# Interface Substitutions in a Minibinder against an ASCH Domain-Containing Protein

The target is an ASCH domain-containing protein from the Bacteroidota/Chlorobiota group, and the sequence shown may be one domain of it.

Target sequence: MIITENTLLFADRLKESGFDINTEKPSTGKFGDSKAMSDYLIALILEGKKTATCGLLESWKKFEEPVPTVGDIEIVLDWNDEPAAAIQYTEVEIKPFNQISEDFAKDEGEGDGSFQYWREAHLKFFNRECKLMDREFSEDDEIVCLRFELVGKFVMEM

Starting design, a 93-residue minibinder: MEIFDIKDFKDFDKELRKIAERLEELYEFVKKLMKVSSDESRPRMEEILKEIKEAFRDVNEYVKNKDVSLDYIRERYQEIKSLVRREMRGYFG

The predicted pose of the binder on its target:
């Protein structure tokens, strides 16, 4: 895991602000598989338009990692692996893809905000991910649905 | 010659073999991931492939020399898993 000095500095600042965070090995994550998508999704988070995300439960199981719990802090990295934002999870729910609500989809903040746009984007993403796991995606597959708040923006000092 | 608890020795060997197997599985998985990933992601994935090869080499050196700590091998493996997870989930998760 690439953890830069700026990420460690950001983690220290978050801990000084009262958040329960591991300052030696902070939890980090990325959004987007290109610079353009990464920048777009990070901007949505920083603007408060993106307050939810989701992923295939099998993905967590594949890497033997725990699903986030409410209160967990994650530092969002940009395309260059530098910190951009800190989010804190406020809701965690595991449910089948076909049971995800329009309100949740809207809170992911992507595209025109429509349920149809969200649904088409995620079907494409999950179909691709399941193919990597040598199976087909099913609407009944369990999705980890996460809501979060922005709790910090990284600002480089002079 | 050391007296070994056969159970402990077998468990130790089993874990090392398991790590080597997992490294091979991760290597093949990254190759699959590269085929469906953007060109912008390619340099990072090529670096991950290098890290996997180096970790596999470290496992082989542990078997030969027994100088490399098993904790070091475990940590290296966990770091590689995190790198691969980040690349797979870089979209919406």
């Amino acid at each position: 895991m690439i953890i830069t000095e700026n990420t460690l500095l950001f983690a220290d600042r978050l801990k000084e602000s009262g958040f329960d965070i591991n300052t030696e090995k902070p939890s980090t994550g990325k959004f987007g598989d290109s610079k353009a998508m990464s920048d777009y999704l990070i901007a949505l988070i920083l603007e408060g338009k993106k307050t939810a995300t989701c992923g295939l439960l099998e993905s967590w199981k594949k890497f033997e990692e725990p699903v986030p719990t409410v209160g967990d802090i994650e530092i969002v990295l940009d395309w260059n692996d530098e910190p951009a934002a800190a989010i804190q999870y406020t809701e965690v729910e595991i449910k089948p893809f076909n049971q995800i609500s329009e309100d949740f989809a809207k809170d992911e903040g992507e595209g025109d905000g429509s349920f149809q746009y969200w649904r088409e984007a995620h079907l494409k993403f999950f179909n691709r991910e399941c193919k990597l796991m040598d199976r087909e995606f099913s609407e009944d597959d369990e999705i980890v649905c996460l809501r979060f708040e922005l709790v910090g923006k990284f600002v480089m000092e002079m | 010659m050391e007296i070994f608890d056969i159970k402990d020795f077998k468990d130790f060997d089993k874990e090392l073999r398991k790590i080597a197997e997992r490294l091979e599985e991760l290597y093949e998985f990254v190759k699959k991931l590269m085929k469906v990933s953007s060109d912008e992601s390619r340099p990072r994935m090529e670096e991950i492939l290098k890290e996997i090869k180096e970790a596999f080499r470290d496992v082989n050196e542990y078997v030969k020399n027994k100088d490399v700590s098993l904790d070091y091998i475990r940590e290296r493996y966990q770091e590689i898993k995190s790198l691969v997870r980040r690349e797979m989930r870089g979209y919406f998760g």

Structures and binding changes alike are computed, the latter by a model that scores predicted interfaces; nothing here is measured.

## Round 1: R44K, E79D, G93H

The outcome of R44K (helix 2), E79D (helix 3) and G93H (C-terminal loop) is a predicted gain in binding to the target, and all three enter the working design. Arg44 packs on the target's Trp79 near its like-charged Lys30; Lys44 instead forms a salt bridge with target Asp81. Asp79 gains a salt bridge with target Lys25. Gly93 has no steady contact, whereas His93 hydrogen-bonds to target Glu110 and packs on Phe125, and its backbone bonds to Lys50 and Thr53. Better-paired charges probably help, though the three effects are not separated.

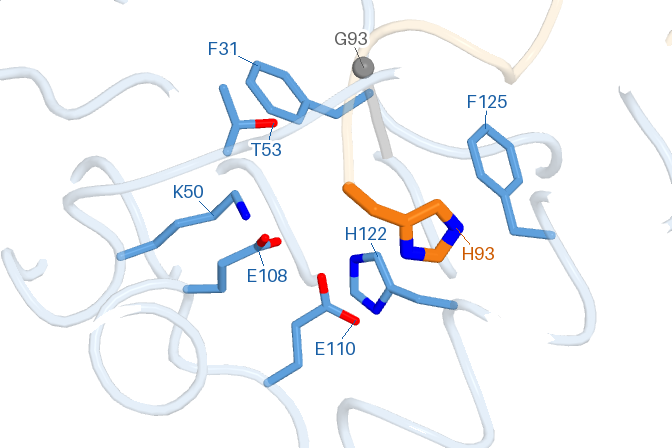
G93H, with the old side chain in gray, the new one in orange and target residues including Lys50, Thr53, Glu110 and Phe125 in blue; the old binder is laid onto the new pose. Throughout, dashed lines are the polar contacts of just the one model drawn; a bond that most other predictions lack is treated as absent in the text.

## Round 2: F29Q, S82A, F92Y

With F29Q (helix 1), S82A (helix 3) and F92Y (C-terminal loop) assessed, the binder is predicted to underperform the working design by a wide margin, so none is kept. Gln29 still packs on target Lys62, as Phe29 does, and position 82 touches little either way. Tyr92 trades packing on target Lys30, Phe31, Thr53 and Glu74 for Phe31 and Trp60, with backbone bonds to Lys30 and Gly32. Elsewhere, binder Lys32 loses its bond to the backbone of target Leu132. These contacts do not fully explain so large a drop.

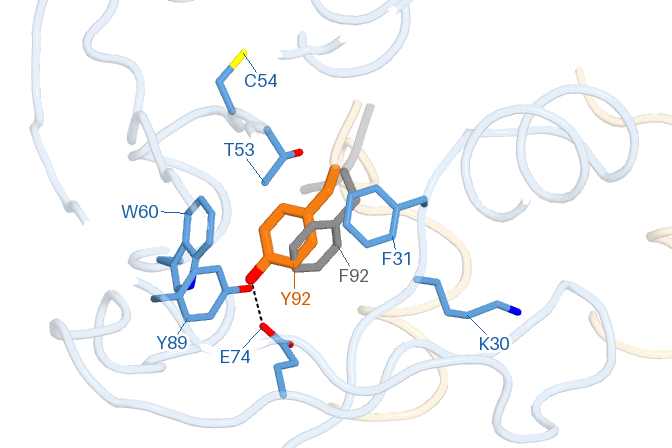
F92Y beside target residues including Lys30, Phe31, Thr53 and Trp60.

## Round 3: S41P, D79S, R86N

S41P (helix 2), D79S and R86N (both helix 3) weaken predicted binding, and the working design stands. Ser41 makes only slight contact and Pro41 none. Ser79 loses the salt bridge that Asp79 makes with target Lys25. Arg86 bonds to target Thr28 and the backbone of Ile2, pairs with Asp81 and packs on several neighbors; Asn86 keeps only packing on Lys30. The likely reason is the loss of two charged partners, though the substitutions are not tested apart.

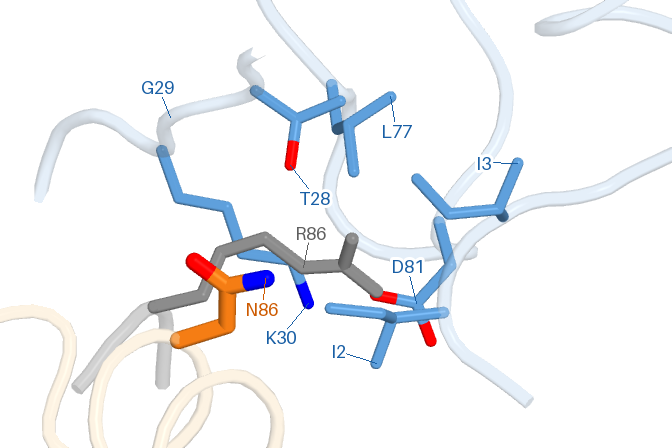
R86N beside target residues including Ile2, Thr28, Lys30 and Asp81.

## Round 4: V63A, Y91M, F92S

In the V63A (helix 2), Y91M (helix 3) and F92S (C-terminal loop) variant, the predicted interaction with the target is strengthened, and all three join the working design. Position 63 has no steady contact before or after. Tyr91 packs on target Trp60; Met91 packs on Asp33 and Arg128 and makes a backbone bond to Arg128. Phe92 covers target Lys30, Phe31, Thr53 and Glu74, while the much smaller Ser92 rests on Phe125. Binder Phe29 also gains packing on target Phe63. Less bulk at position 92 may let the chain end settle differently, but no single change can be credited.

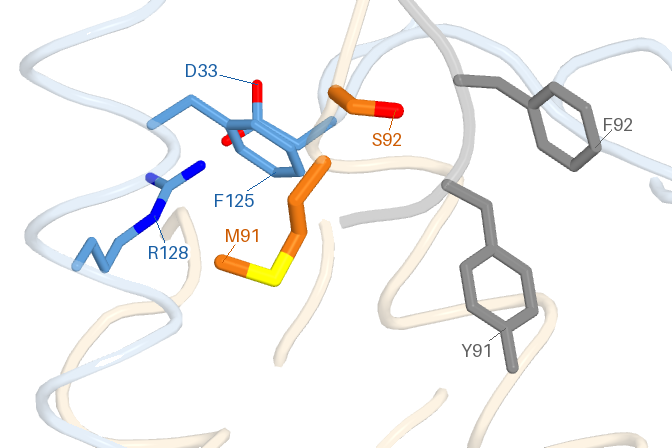
Y91M and F92S beside target Asp33, Phe125 and Arg128, with the old binder laid onto the new pose.

## Round 5: I3H, L26F, M88F

In this binder, I3H (N-terminal loop), L26F (helix 1) and M88F (helix 3) reduce predicted binding, and they are dropped. Position 3 touches nothing steadily in either form. Phe26 newly packs on target Phe63, and Phe88 extends Met88's contact with Phe63 to Ser59, Glu129 and Leu132. In exchange, binder Phe29 leaves Phe63, Arg85 leaves Trp60, and Glu75 loses its salt bridge with target Lys25. Perhaps the bulkier rings gain contact at their neighbors' expense.

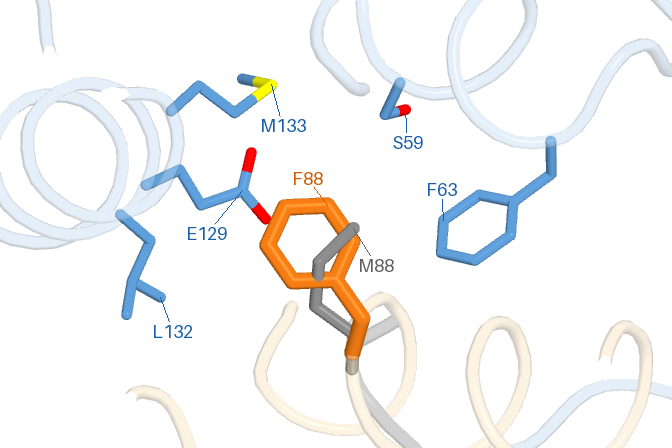
M88F beside target residues including Ser59, Phe63, Glu129 and Leu132.

## Round 6: E47K, R86L, G90A

Carrying E47K (helix 2), R86L and G90A (both helix 3), the binder is predicted to be no different from the working design, which stays as it is. Position 47 has no steady contact in either form. Leu86 gives up Arg86's bond to target Thr28 and its packing on Thr28 and Leu77, but still packs on Gly29 and Lys30. Ala90 keeps backbone bonding with target Gly32, loses that with Asp33, and packs on Lys30. Contacts lost and kept may roughly balance, since leucine can still offer a nonpolar surface.

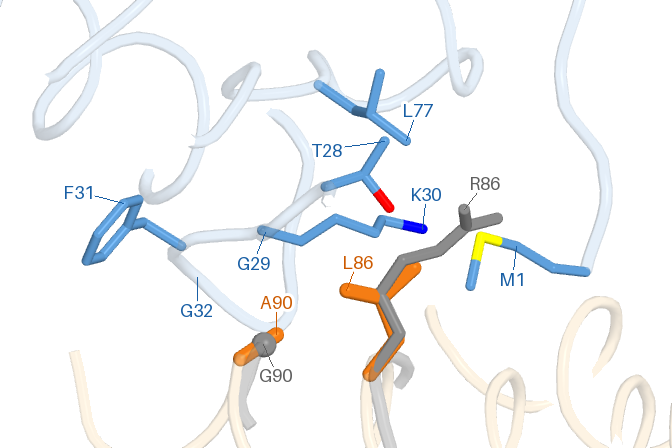
R86L and G90A beside target residues including Thr28, Gly29, Lys30 and Gly32.

## Round 7: K44M, L83M, E87I

The outcome of K44M (helix 2), L83M and E87I (both helix 3) is a large predicted loss of binding to the target, and none is carried forward. Met44 packs on target Trp79 but cannot keep Lys44's salt bridge with Asp81. Met83 gains packing on target Met1. Ile87 loses Glu87's salt bridge with Lys30 and all steady contact, and neighboring Arg86 loses much of its packing. Replacing two charged side chains with nonpolar ones plausibly costs more than the new packing returns.

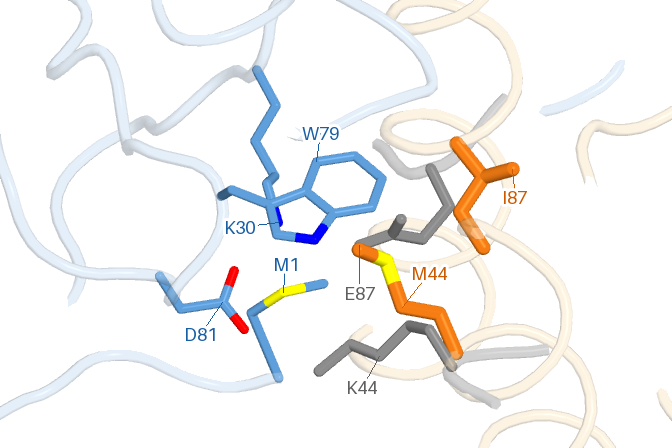
K44M and E87I beside target Met1, Lys30, Trp79 and Asp81.

## Round 8: E40S, R86Q, R89T

With E40S (helix 2), R86Q and R89T (both helix 3) assessed, the binder is predicted to fall far below the working design, which is retained. Glu40 packs on target Ser34 and Trp79 and bonds to the backbone of Lys35; Ser40 makes only passing contact. Gln86 bonds to the backbone of target Thr28 but loses Arg86's packing. Thr89 loses Arg89's packing on target Trp60. All three replacements are shorter, so reduced reach is a reasonable inference.

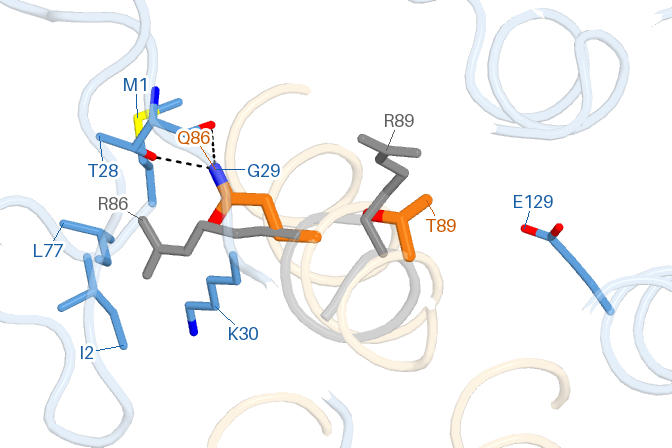
R86Q and R89T beside target residues including Thr28, Lys30, Leu77 and Glu129.

## Round 9: K32H, E40Q, S92F

K32H (helix 1), E40Q (helix 2) and S92F (C-terminal loop) greatly weaken predicted binding, and the working design is unchanged. His32 still bonds to the target backbone, at Lys131 and Leu132, but loses Lys32's salt bridge with Asp134. Gln40, uncharged, loses Glu40's steady contacts. Phe92 packs widely, on target Phe31, Thr53, Trp60, Glu74 and Leu146, yet the modelled binder shifts its pose, and Phe29 leaves target Phe63. Extra packing at position 92 evidently does not offset the other changes here.

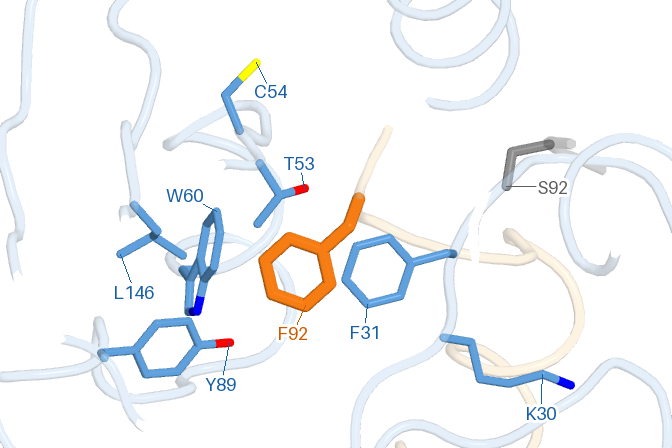
S92F beside target residues including Phe31, Thr53, Trp60 and Leu146, with the old binder laid onto the new pose.

## Round 10: F29L, L33R, S82E

In the F29L, L33R (both helix 1) and S82E (helix 3) variant, the predicted interaction with the target is much weakened, and the substitutions are discarded. Phe29 packs on target Lys62, Phe63 and Leu132; Leu29 keeps only Phe63. Arg33 pairs with target Glu129 but also sits near the like-charged Arg128. Glu82 packs on target Ile2. Binder Val36 loses its packing on Arg128. The smaller side chain at 29 and the repulsion at 33 may both contribute.

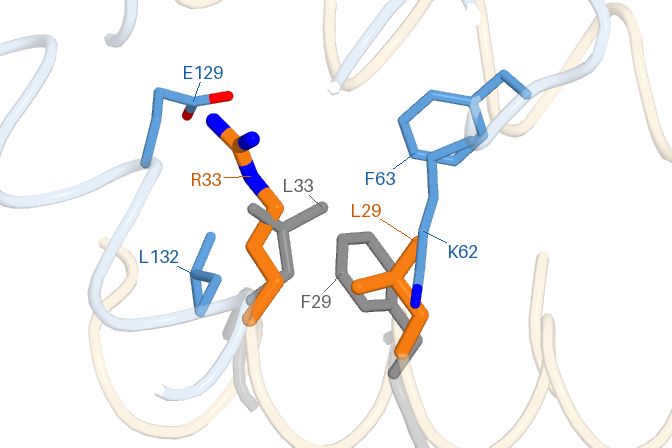
F29L and L33R beside target Lys62, Phe63, Glu129 and Leu132.

## Round 11: L33F, E40K, R86H

In this binder, L33F (helix 1), E40K (helix 2) and R86H (helix 3) sharply reduce predicted binding, so the working design persists. Phe33 gains packing on target Leu132. Lys40 pairs with target Asp81 and stays on Trp79, but lies near like-charged Lys30 and loses the bond to the backbone of Lys35. His86 bonds to target Asp81 yet packs on less than Arg86. Binder Ser38 and Ser41 both lose bonds to the backbone of target Asp33. Reversing the charge at 40 is a likely, unproven cause.

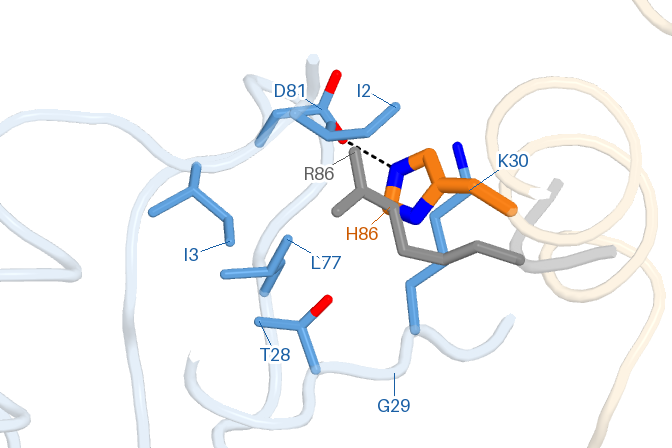
R86H beside target residues including Ile2, Thr28, Lys30 and Asp81.

## Round 12: L33I, E75A, R89Y

Carrying L33I (helix 1), E75A and R89Y (both helix 3), the binder is predicted to be weaker than the working design, and the changes are not kept. Ile33 packs on target Leu132, which Leu33 only grazes. Ala75 cannot form Glu75's salt bridge with target Lys25. Tyr89 moves from Trp60 to target Phe63 and Glu129. The lost charge pair offers one plausible reason.

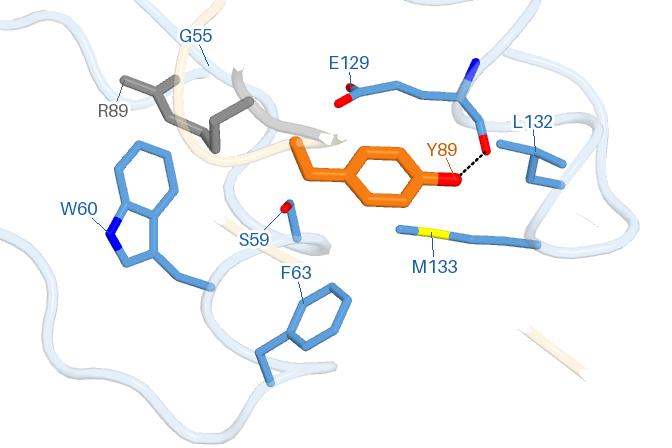
R89Y beside target residues including Trp60, Phe63 and Glu129.

## Round 13: K32A, E40M, R85Y

The outcome of K32A (helix 1), E40M (helix 2) and R85Y (helix 3) is a predicted loss of binding to the target, and the working design remains. Ala32 loses Lys32's salt bridge with target Asp134 and its bond to the backbone of Leu132. Met40 barely meets the target. Tyr85 packs well and bonds to target Trp60, but gives up Arg85's salt bridge with Glu65. All three charged side chains become neutral, which probably matters.

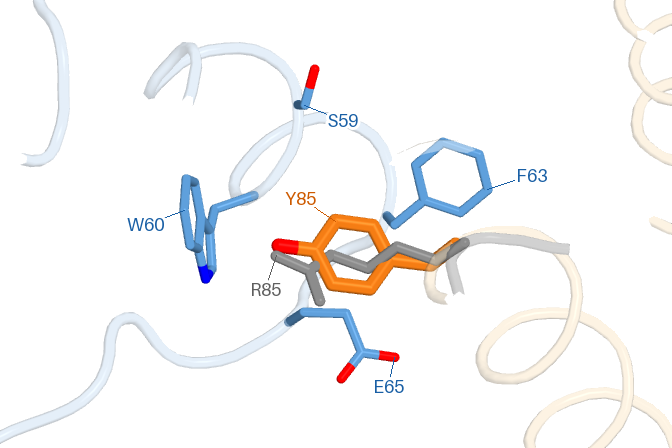
R85Y beside target Ser59, Trp60, Phe63 and Glu65.

## Round 14: E40A, E75V, D79E

With E40A (helix 2), E75V and D79E (both helix 3) assessed, the binder is predicted to underperform the working design, and it is set aside. Ala40 still packs on target Trp79 but loses Ser34 and the backbone of Lys35. Val75 has no steady contact. Glu79 keeps the negative charge of Asp79 but not its salt bridge, so target Lys25 loses both partners, a likely contributor.

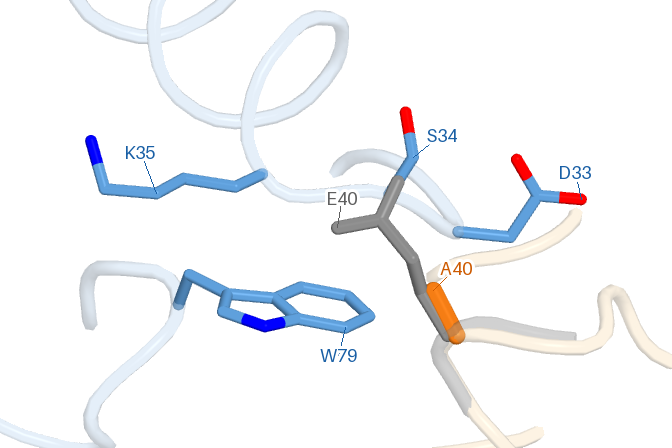
E40A beside target Asp33, Ser34, Lys35 and Trp79.

## Round 15: S82H, R86T, E87Y

S82H, R86T and E87Y, all in helix 3, weaken predicted binding, and the working design carries on without them. His82 gains packing on target Met1 and Glu65 and bonds to Glu65 and the backbone of Thr28. Thr86 keeps only Arg86's packing on Lys30. Tyr87 also packs on Lys30, but without Glu87's salt bridge. The new histidine contacts apparently do not make up for the losses beside it.

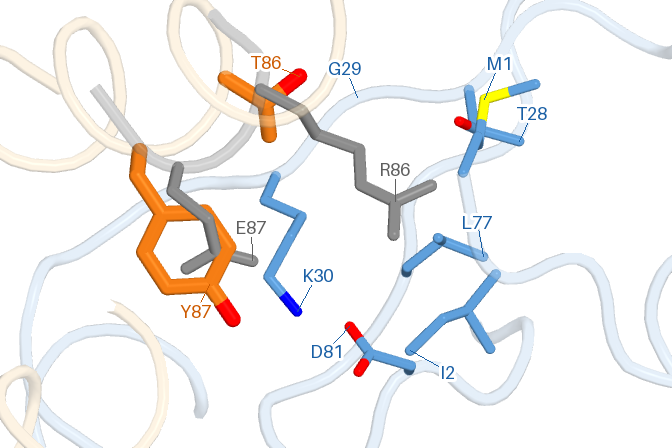
R86T and E87Y beside target residues including Thr28, Gly29, Lys30 and Asp81.

## Round 16: V36L, L83P, R86Y

In the V36L (helix 1), L83P and R86Y (both helix 3) variant, the predicted interaction with the target is greatly weakened, and nothing is carried over. Leu36 keeps Val36's contacts with target Arg128 and Leu132 and adds Lys131. Pro83 packs on target Met1. Tyr86 bonds to the backbone of Thr28 but leaves Lys30 and Leu77. The contacts alone do not account for the size of the drop; proline, which fits poorly within a helix, may disturb helix 3.

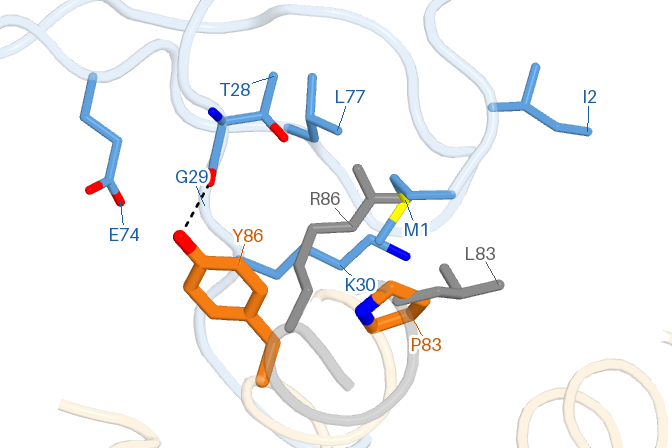
L83P and R86Y beside target residues including Met1, Thr28, Gly29 and Leu77.

## Round 17: L33F, K44N, V84R

In this binder, L33F (helix 1), K44N (helix 2) and V84R (helix 3) reduce predicted binding, and the working design is left intact. Phe33 again packs on target Leu132. Asn44, short and neutral, loses the salt bridge with target Asp81. Arg84 stays on target Phe63, as Val84 does, but Arg85 leaves that residue and Lys81 loses its salt bridge with Glu64. Lost charge pairing is the simplest inference.

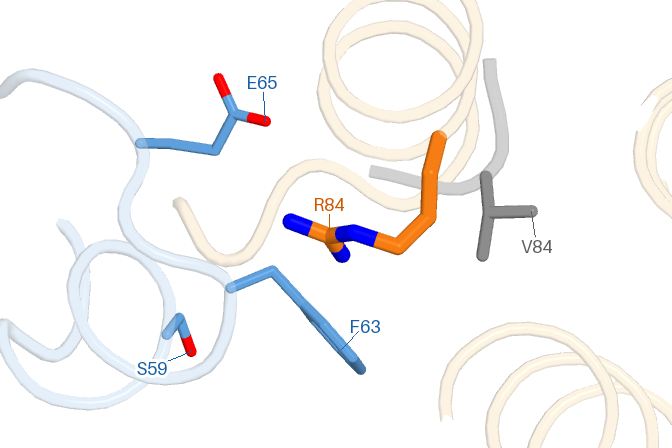
V84R beside target Ser59, Phe63 and Glu65.

## The Final Design

The best design overall is the one reached in round 4, carrying R44K, E79D, G93H, V63A, Y91M and F92S. It is predicted to bind far better than the starting design.

Final design: MEIFDIKDFKDFDKELRKIAERLEELYEFVKKLMKVSSDESRPKMEEILKEIKEAFRDVNEYAKNKDVSLDYIRERYQDIKSLVRREMRGMSH

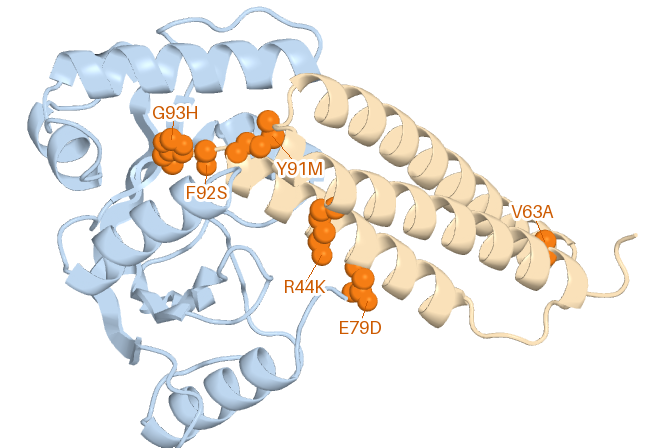
The whole final complex, with the target in pale blue, the binder in pale orange and the side chains that differ from the start as orange spheres.

## What This Target Wants from a Binder

The predictions favor a binder whose charges answer the target's own. Lysine at 32 and 44 faces target Asp134 and Asp81, while acids at 75, 79 and 87 face Lys25 and Lys30. Every replacement tried at these positions in the working design accompanies a loss, though always with other changes. Glutamate at 40 also looks worth keeping: five alternatives all sit in weaker variants.

Between these pairs, the target's Phe63 and Leu132 favor an aromatic at 29, since glutamine and leucine both coincide with large losses. At the chain end, Met91, Ser92 and His93 belong to the gains, and an aromatic at 92 is best avoided. Arg86 is less clear-cut: leucine is tolerated in one combination, while five other replacements appear in losing ones.

The predictions also advise against positive charge at 33 or 40, near target Arg128 and Lys30, and against proline in the helices. Added packing at 33, 82 or 88 does not rescue a variant that loses contacts elsewhere.